Changing an antibody Fv against the DNA-binding domain of primosomal protein N'

The starting design is an antibody Fv whose heavy chain (HC) and light chain (LC) sit side by side on the 3' DNA-binding domain of primosomal protein N' from Rhizobiaceae. Every structure and every statement about binding here is a computed prediction, not a measurement.

Target: MTEATALLVAAVKFKWQKDDKTYDYFIPNGLAPLVEVGRKVVVETARGETTVEVVSIKSESEKAQKTILRIVEPEVADEGEKA

Starting design: VH: QVQLQESGPGLVAPSQSLSITCTVSGFSLTSYQVNWVRQPPGKGLEWLGMISVAGSTQYNSALKSRLSISKDNSKSQVFLKMNSLHTDDTARYYCARQYYTALDYWGQGTTVTVSS VL: DIVLTQSPASLSASVGETVTITCRASGNVLRVLAWYQQKQGKSPQLLVYYTDKLADGVPSRFSGSGSGTQYSLKINSLQPDDFGSYYCQHDLYLSTFGGGTKLEIK

Co-folded model of the target and the binder:
Amino acid sequence: MTEATALLVAAVKFKWQKDDKTYDYFIPNGLAPLVEVGRKVVVETARGETTVEVVSIKSESEKAQKTILRIVEPEVADEGEKA
Amino acid sequence: QVQLQESGPGLVAPSQSLSITCTVSGFSLTSYQVNWVRQPPGKGLEWLGMISVAGSTQYNSALKSRLSISKDNSKSQVFLKMNSLHTDDTARYYCARQYYTALDYWGQGTTVTVSS
Amino acid sequence: DIVLTQSPASLSASVGETVTITCRASGNVLRVLAWYQQKQGKSPQLLVYYTDKLADGVPSRFSGSGSGTQYSLKINSLQPDDFGSYYCQHDLYLSTFGGGTKLEIK
């Protein structure tokens, strides 16, 4: 029996927002341990890659259609970082 | 700089257990996740499992009952254990660093032969 | 689990040709798909991640594309160093690899 793994969802806010609206992005399984509330992550939008902030993590979403692309690394995390 | 190196037993008898150590350098296990992948002779790559920075694990669903992955952050080592070996577990075993959603650095692999 | 089916299983091509390798997923992988090159006797090396993003140091003659369940790796102007095996991998759920494509010199 194949066990289905449900993806977690990051609810994010864009830097320019002043309201409480959030936007949902799936969290790829390999990134899930690195995502927490307050984390800056990168998503792809119609205008390109954009850094956003995770404001909550949800177990499901009716509106998520895209995924988080990566975590924004701390400024001093150059151990093994790609140049 | 970034390196991963696997060390294993070479030859193991059927029904015994396999233990492989992945020693990493150039990065911290507190910052990067590590995956295990194997490749039987002349065949393709098979994902075995991974261990997260916090120590949580995921395993290939077909092999889950026989696999255990652990690590020691202070020694920069990741461990793979596989129980109840069969001859078709003969393969080259790799550890690889996870970068976001892909495996960007791989060890050279270590060959394990399961034979009586 | 998501099954990745690569085609063709093998192909022969000449230096300078352009080839395309495909990877079909049994379910939507939301573009979380990578490509690896493995030369004879060597470890795999990352070429492409998240469908179309080139890993550092990978020549621009490699390109990836796709969405949903259909993905491709295109290699323009084959060089002698490009012959070997190619694997796709998804990492959206529990990770899996495709069966591989062996690219041989004609």

Residues are numbered sequentially along each chain, not by an antibody scheme, and those without an HC or LC label belong to the target. The HC covers a helical stretch, with HC Gln33 and HC Gln98 hydrogen-bonding to the Gly30 backbone and HC Ser52 and HC Val53 resting on Pro33 and Leu34. The LC lies across Leu7, Phe26, Pro28 and Thr67, and LC Lys53 forms a salt bridge with Glu49. Both chains hydrogen-bond to Asn29. Each mutant is built on the current lead, initially this design, and compared with it.

1. The first mutant combines HC Ser52Asn, LC Tyr50Leu and LC Tyr93Pro. HC Ser52 rests on Pro33, LC Tyr50 hydrogen-bonds to Thr67 and touches Leu69, and LC Tyr93 covers Thr5 and Leu7. Predicted affinity is lower, and the changes are dropped. No reliable pose emerges. Losing two aromatic contacts may be costly, and proline could also distort CDR-L3.

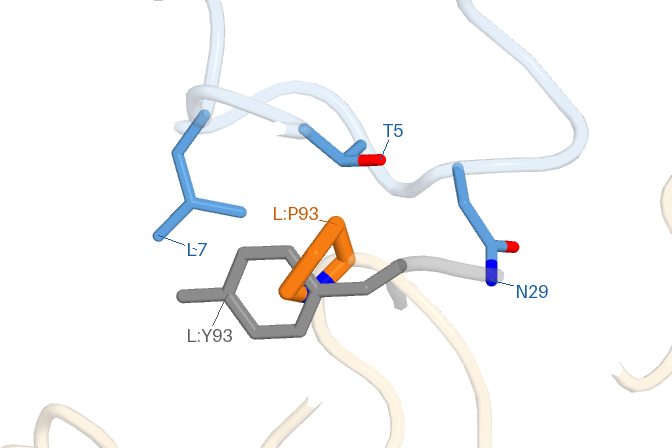
LC Tyr93Pro near Thr5, Leu7 and Asn29, with the old side chain in gray, the new one in orange and target residues in blue. In every panel, a dashed line is a polar contact in that particular model; the text follows the consensus of the predictions, so the two can differ.

2. Next come HC Arg97Leu, at a position with no steady target contact, and LC Val32Ala, where valine lies against Pro28 and Thr67. The pair is expected to hurt and is left behind. The binding mode is uncertain, but alanine may leave a gap beside Pro28, or the arginine may be needed to support CDR-H3.

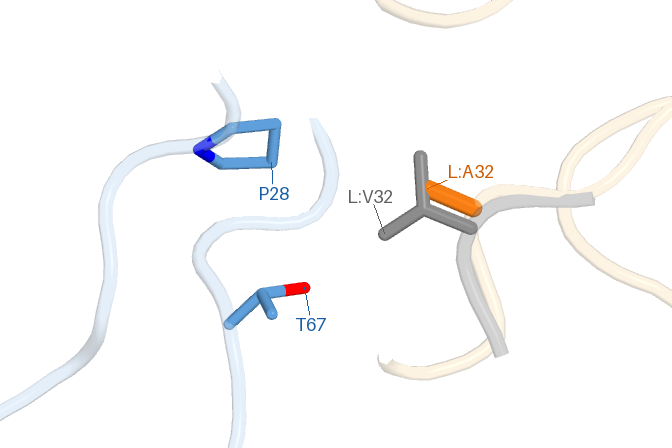
LC Val32Ala beside Pro28 and Thr67, overlaid on the earlier design's pose.

3. HC Ser28Asp is paired with LC Asp91Arg. The serine makes no lasting contact, while the aspartate grazes Pro28, Asn29 and Gly30. This mutant has lower predicted affinity, so the current lead stays. The model cannot place it with confidence. A long, positive arginine may be hard to fit so close to the target's backbone.

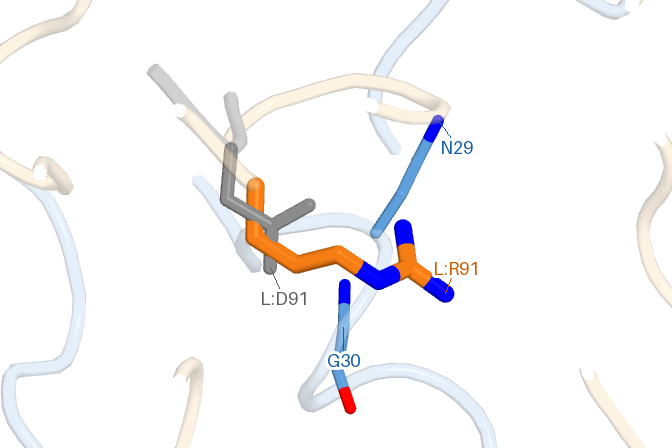
LC Asp91Arg near Asn29 and Gly30.

4. HC Asp104Gln removes a charge with no steady target partner, and LC Val32Ile enlarges the side chain touching Pro28 and Thr67. Together they are expected to hurt, and neither is kept. Again the pose is unresolved. There may be little spare room at LC position 32, although the base of CDR-H3 could equally depend on its aspartate.

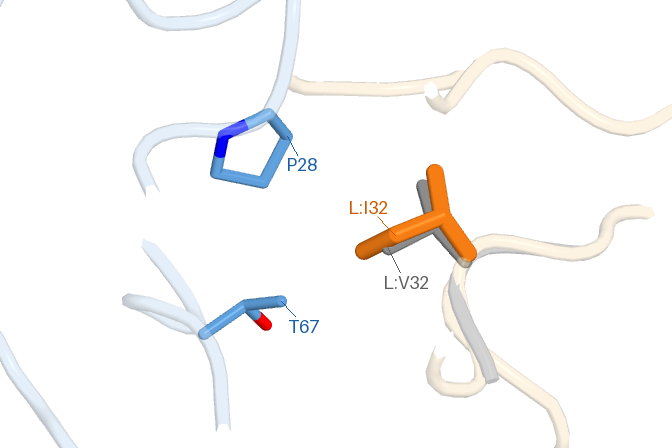
LC Val32Ile beside Pro28 and Thr67.

5. HC Ser52Tyr puts a large ring where serine meets Pro33, and HC Tyr99Phe removes the hydroxyl from a residue touching Lys82. Predicted affinity falls, and the current lead is unchanged. No dependable complex is modelled. Both larger replacements for HC Ser52 have now fared poorly, which suggests crowding near Pro33, though neither is tested alone.

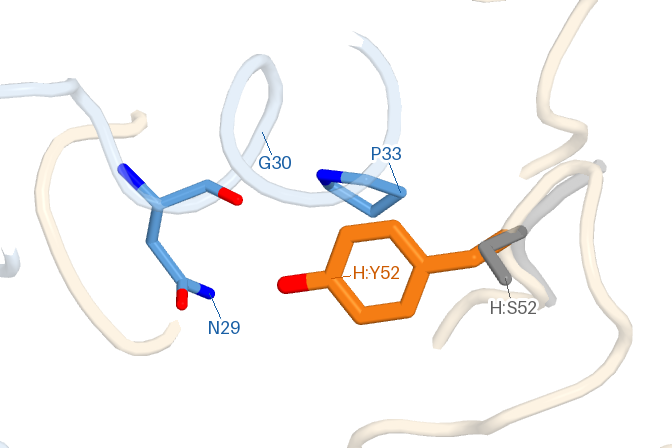
HC Ser52Tyr near Asn29, Gly30 and Pro33, overlaid on the earlier design's pose.

6. LC Leu92Ile and LC Tyr93Arg alter neighbors in CDR-L3. The leucine touches Leu7 and Pro28 and shares a backbone hydrogen bond with Asn29, while the tyrosine covers Thr5 and Leu7. Predicted affinity is about the same, and the changes are not adopted. Isoleucine retains only Leu7, and arginine merely brushes Ala4, Thr5 and Asn29. However, LC Asp91 gains a hydrogen bond to the Gly30 backbone, which may offset the losses.

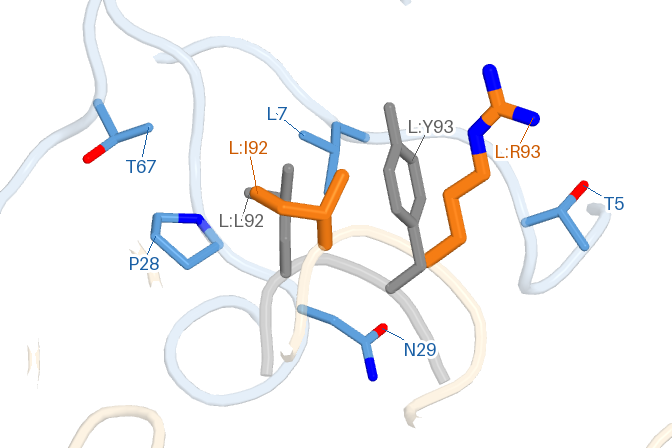
LC Leu92Ile and LC Tyr93Arg with Thr5, Leu7, Pro28, Asn29 and Thr67.

7. LC Tyr50Thr shortens the residue reaching Thr67 and Leu69, and LC Asp91Ile replaces the aspartate at the edge of Pro28, Asn29 and Gly30. The combination is expected to hurt and is discarded. Its placement is uncertain. Threonine may be too short to replace the tyrosine's contacts, and isoleucine's side chain offers no hydrogen bonds to a polar patch.

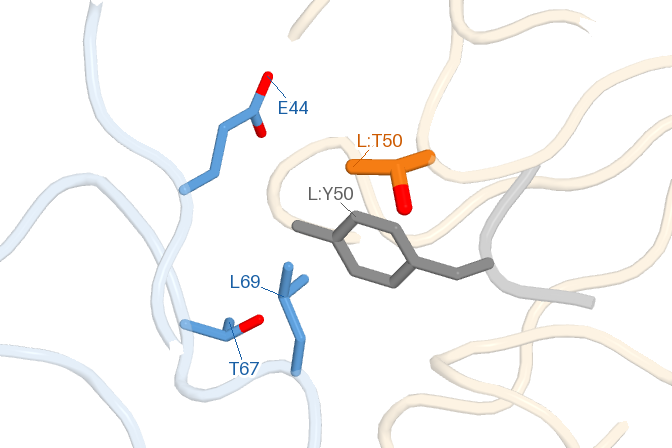
LC Tyr50Thr with Glu44, Thr67 and Leu69.

8. HC Gly26Thr and HC Gln33His both fall in CDR-H1. The glycine has no steady target contact, whereas the glutamine hydrogen-bonds to the Gly30 backbone and touches Pro33. Predicted affinity is much higher, and this mutant becomes the current lead. Histidine keeps the hydrogen bond and lies against Gly30, Pro33 and Leu34. Elsewhere, HC Tyr100 reaches Leu34, and LC Asp91 gains hydrogen bonds to Asn29, including one between backbones. A flat ring that also hydrogen-bonds seems well suited to this helix. Since the threonine makes no steady contact, histidine is the likelier cause, but the two are not separated.

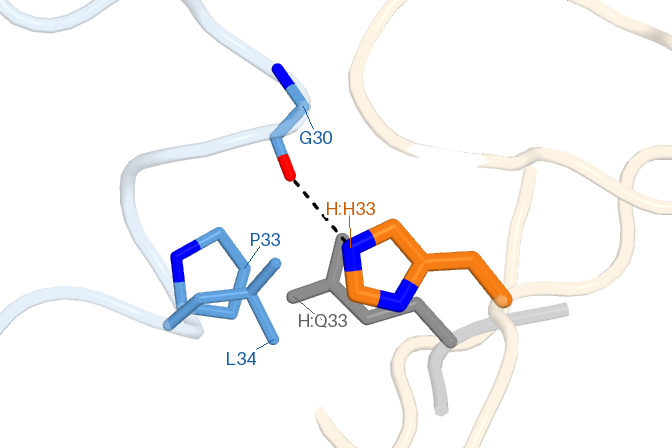
HC Gln33His with Gly30, Pro33 and Leu34.

9. LC Leu92Phe, LC Tyr93Phe and LC Leu94His change three consecutive positions. The original residues contact Leu7, Pro28 and the Asn29 backbone at position 92, Thr5 and Leu7 at 93, and, lightly, Asn29 at 94. The set is expected to hurt greatly and is not retained. The prediction yields no trustworthy pose. Replacing both leucines with rings may crowd the loop that holds Asn29.

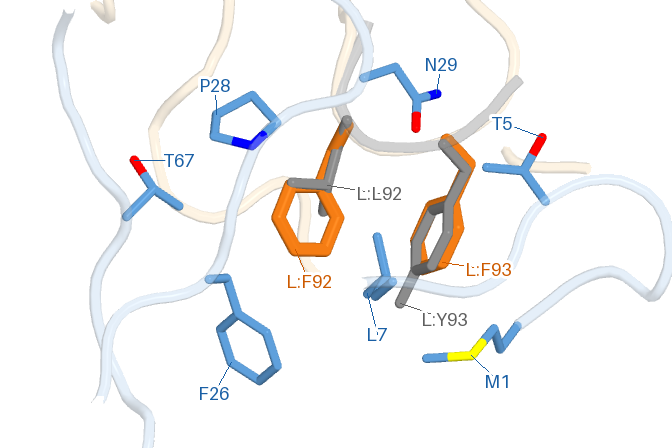
LC Leu92Phe and LC Tyr93Phe with target residues including Thr5, Leu7, Phe26, Pro28 and Asn29.

10. HC Ser28Lys changes a residue without steady contacts, and LC Val32Tyr replaces a valine that now touches only Pro28. Predicted affinity is far lower, so the current lead stands. The pose is again unclear. Alanine, isoleucine and tyrosine at LC position 32 have all appeared in poorer mutants, hinting at a valine-sized space, though each came with another change.

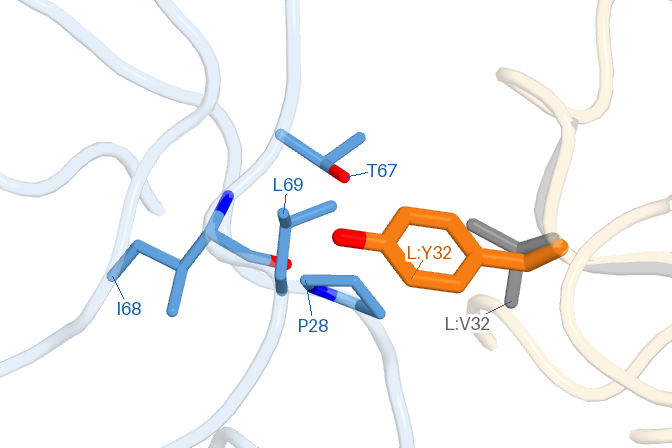
LC Val32Tyr near Pro28, Thr67, Ile68 and Leu69, overlaid on the earlier design's pose.

11. HC Gln58Ser shortens a hydrogen-bond partner of Asn29. It comes with LC Asp91Asn, where the aspartate now touches Asn29 and hydrogen-bonds to it and to the Gly30 backbone. A large drop in affinity is predicted, and both changes are rejected. No convincing complex forms in the model. Serine may fall short of Asn29, and asparagine swaps an accepting oxygen for a donor group, so the network may be disturbed from both sides.

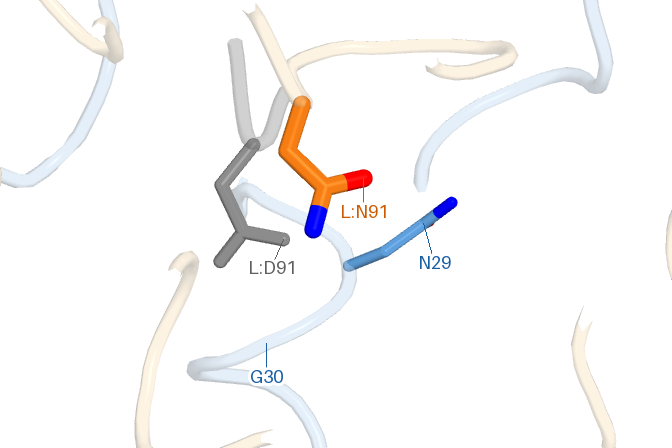
LC Asp91Asn beside Asn29 and Gly30.

12. HC Tyr100Asn is combined with LC Ser95Thr. The tyrosine lies against Leu31, Leu34, Arg70 and Ile71 and hydrogen-bonds to the Ile71 backbone, while the serine only skims Asn29. These changes are expected to help, and the mutant takes over as the current lead. Asparagine keeps just Leu31 and Arg70, threonine still skims Asn29, and LC Leu92 loses Pro28. The contacts do not explain the gain.

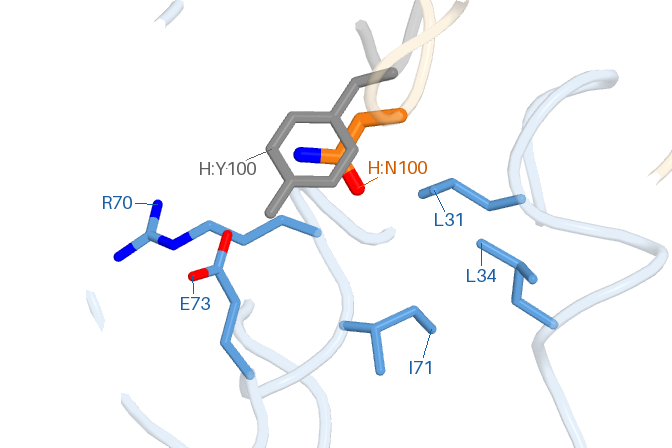
HC Tyr100Asn with Leu31, Leu34, Arg70, Ile71 and Glu73.

13. This mutant carries HC Tyr99Leu, HC Ala102Glu and LC Tyr50Glu. HC Tyr99 now hydrogen-bonds to Glu73 and touches it and Ala83, HC Ala102 has no steady contact, and LC Tyr50 hydrogen-bonds to Thr67 and touches Leu69. Predicted affinity rises, and all three changes enter the current lead. The pose shifts, and LC Glu50 forms a salt bridge with Arg70, while neither new HC residue holds a steady contact. HC Asn100 gains a hydrogen bond to the Ile71 backbone, and LC Leu92 recovers Pro28. The salt bridge, which leucine and threonine could not offer, plausibly contributes. It may outweigh two like-charge approaches, LC Glu50 to Glu49 and LC Lys53 to Arg70.

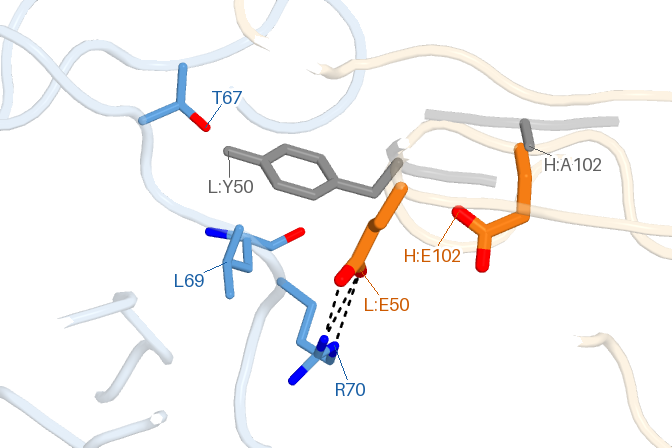
LC Tyr50Glu and HC Ala102Glu with Thr67, Leu69 and Arg70.

14. LC Leu30Phe enlarges the residue lying on Phe26 and Thr67, and LC Tyr93Lys replaces the ring over Thr5 and Leu7. Predicted affinity is much lower, and the current lead remains. Phenylalanine adds Gln65 and Lys66 to its contacts, while lysine gives up the tyrosine's packing and makes a backbone hydrogen bond to Asn29. LC Val32 loses Pro28, and LC Asp91 loses packing and a hydrogen bond with Asn29. The larger ring may gain peripheral contacts by prying the LC away from central ones.

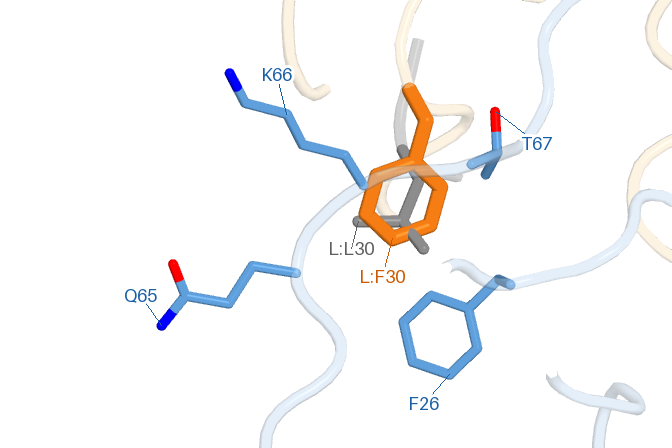
LC Leu30Phe with Phe26, Gln65, Lys66 and Thr67.

15. HC Asn100Gly removes a side chain from a residue that touches Leu31 and Arg70 and hydrogen-bonds to the Ile71 backbone. It accompanies LC Leu30Phe, again replacing the leucine on Phe26 and Thr67. The pair is expected to hurt badly and is not kept. In a shifted pose, glycine only grazes Gly30 and Leu31, and phenylalanine again reaches Gln65 and Lys66. HC Thr101 gains Leu31 and LC Tyr93 a backbone hydrogen bond to Asn29, but HC His33 loses its packing on Gly30. LC Val32 again loses Pro28, and LC Asp91 a hydrogen bond to Asn29. These repeated losses point to the phenylalanine, though the glycine may add to the damage.

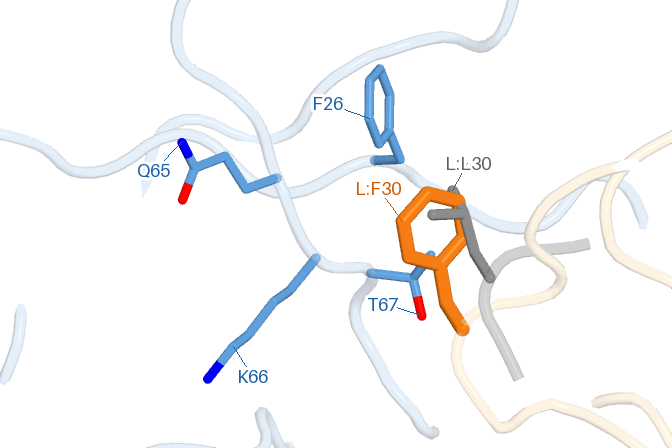
LC Leu30Phe in this mutant, with Phe26, Gln65, Lys66 and Thr67.

The best design overall is mutant 13, with a confidently modelled interface and predicted affinity far above the start. It carries HC Gly26Thr, Gln33His, Tyr99Leu, Tyr100Asn and Ala102Glu, together with LC Tyr50Glu and Ser95Thr.

Final design: VH: QVQLQESGPGLVAPSQSLSITCTVSTFSLTSYHVNWVRQPPGKGLEWLGMISVAGSTQYNSALKSRLSISKDNSKSQVFLKMNSLHTDDTARYYCARQLNTELDYWGQGTTVTVSS VL: DIVLTQSPASLSASVGETVTITCRASGNVLRVLAWYQQKQGKSPQLLVYETDKLADGVPSRFSGSGSGTQYSLKINSLQPDDFGSYYCQHDLYLTTFGGGTKLEIK

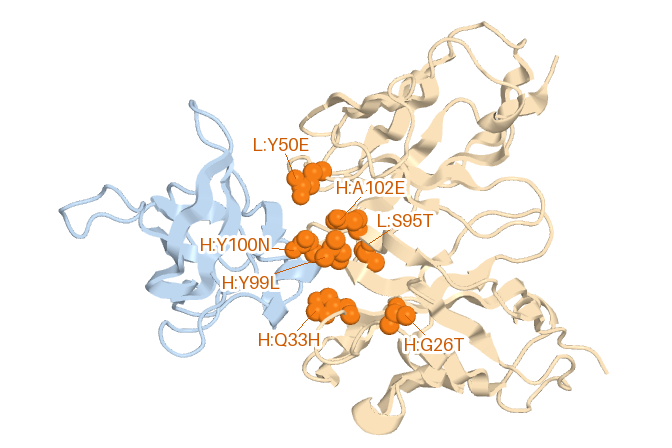
The final complex, with the target in pale blue, the binder in pale orange and side chains that differ from the start as orange spheres.

The predictions favor a binder that closely grips the target from Pro28 to Leu34. On the HC, that means histidine at 33 to cover the helix and bond to Gly30, a small serine at 52 and valine at 53. Asn29 is best served by hydrogen bonds from HC Gln58, LC Asp91 and the LC Leu92 backbone. Modest aliphatic side chains at LC 30, 32 and 92 suit the surface formed by Leu7, Phe26 and Pro28, with LC Tyr93 covering Thr5 and Leu7. Near Arg70, the models favor a compact polar asparagine at HC 100 and glutamate at LC 50, while LC Lys53 pairs with Glu49.

They disfavor added bulk at LC 30, 32 and 92 or HC 52, replacement of LC Asp91, and glycine at HC 100. Because every mutant combines changes, these single-position preferences remain inferences. Extra contacts at the rim appear to be a poor trade when they loosen the hold on Pro28 and Asn29.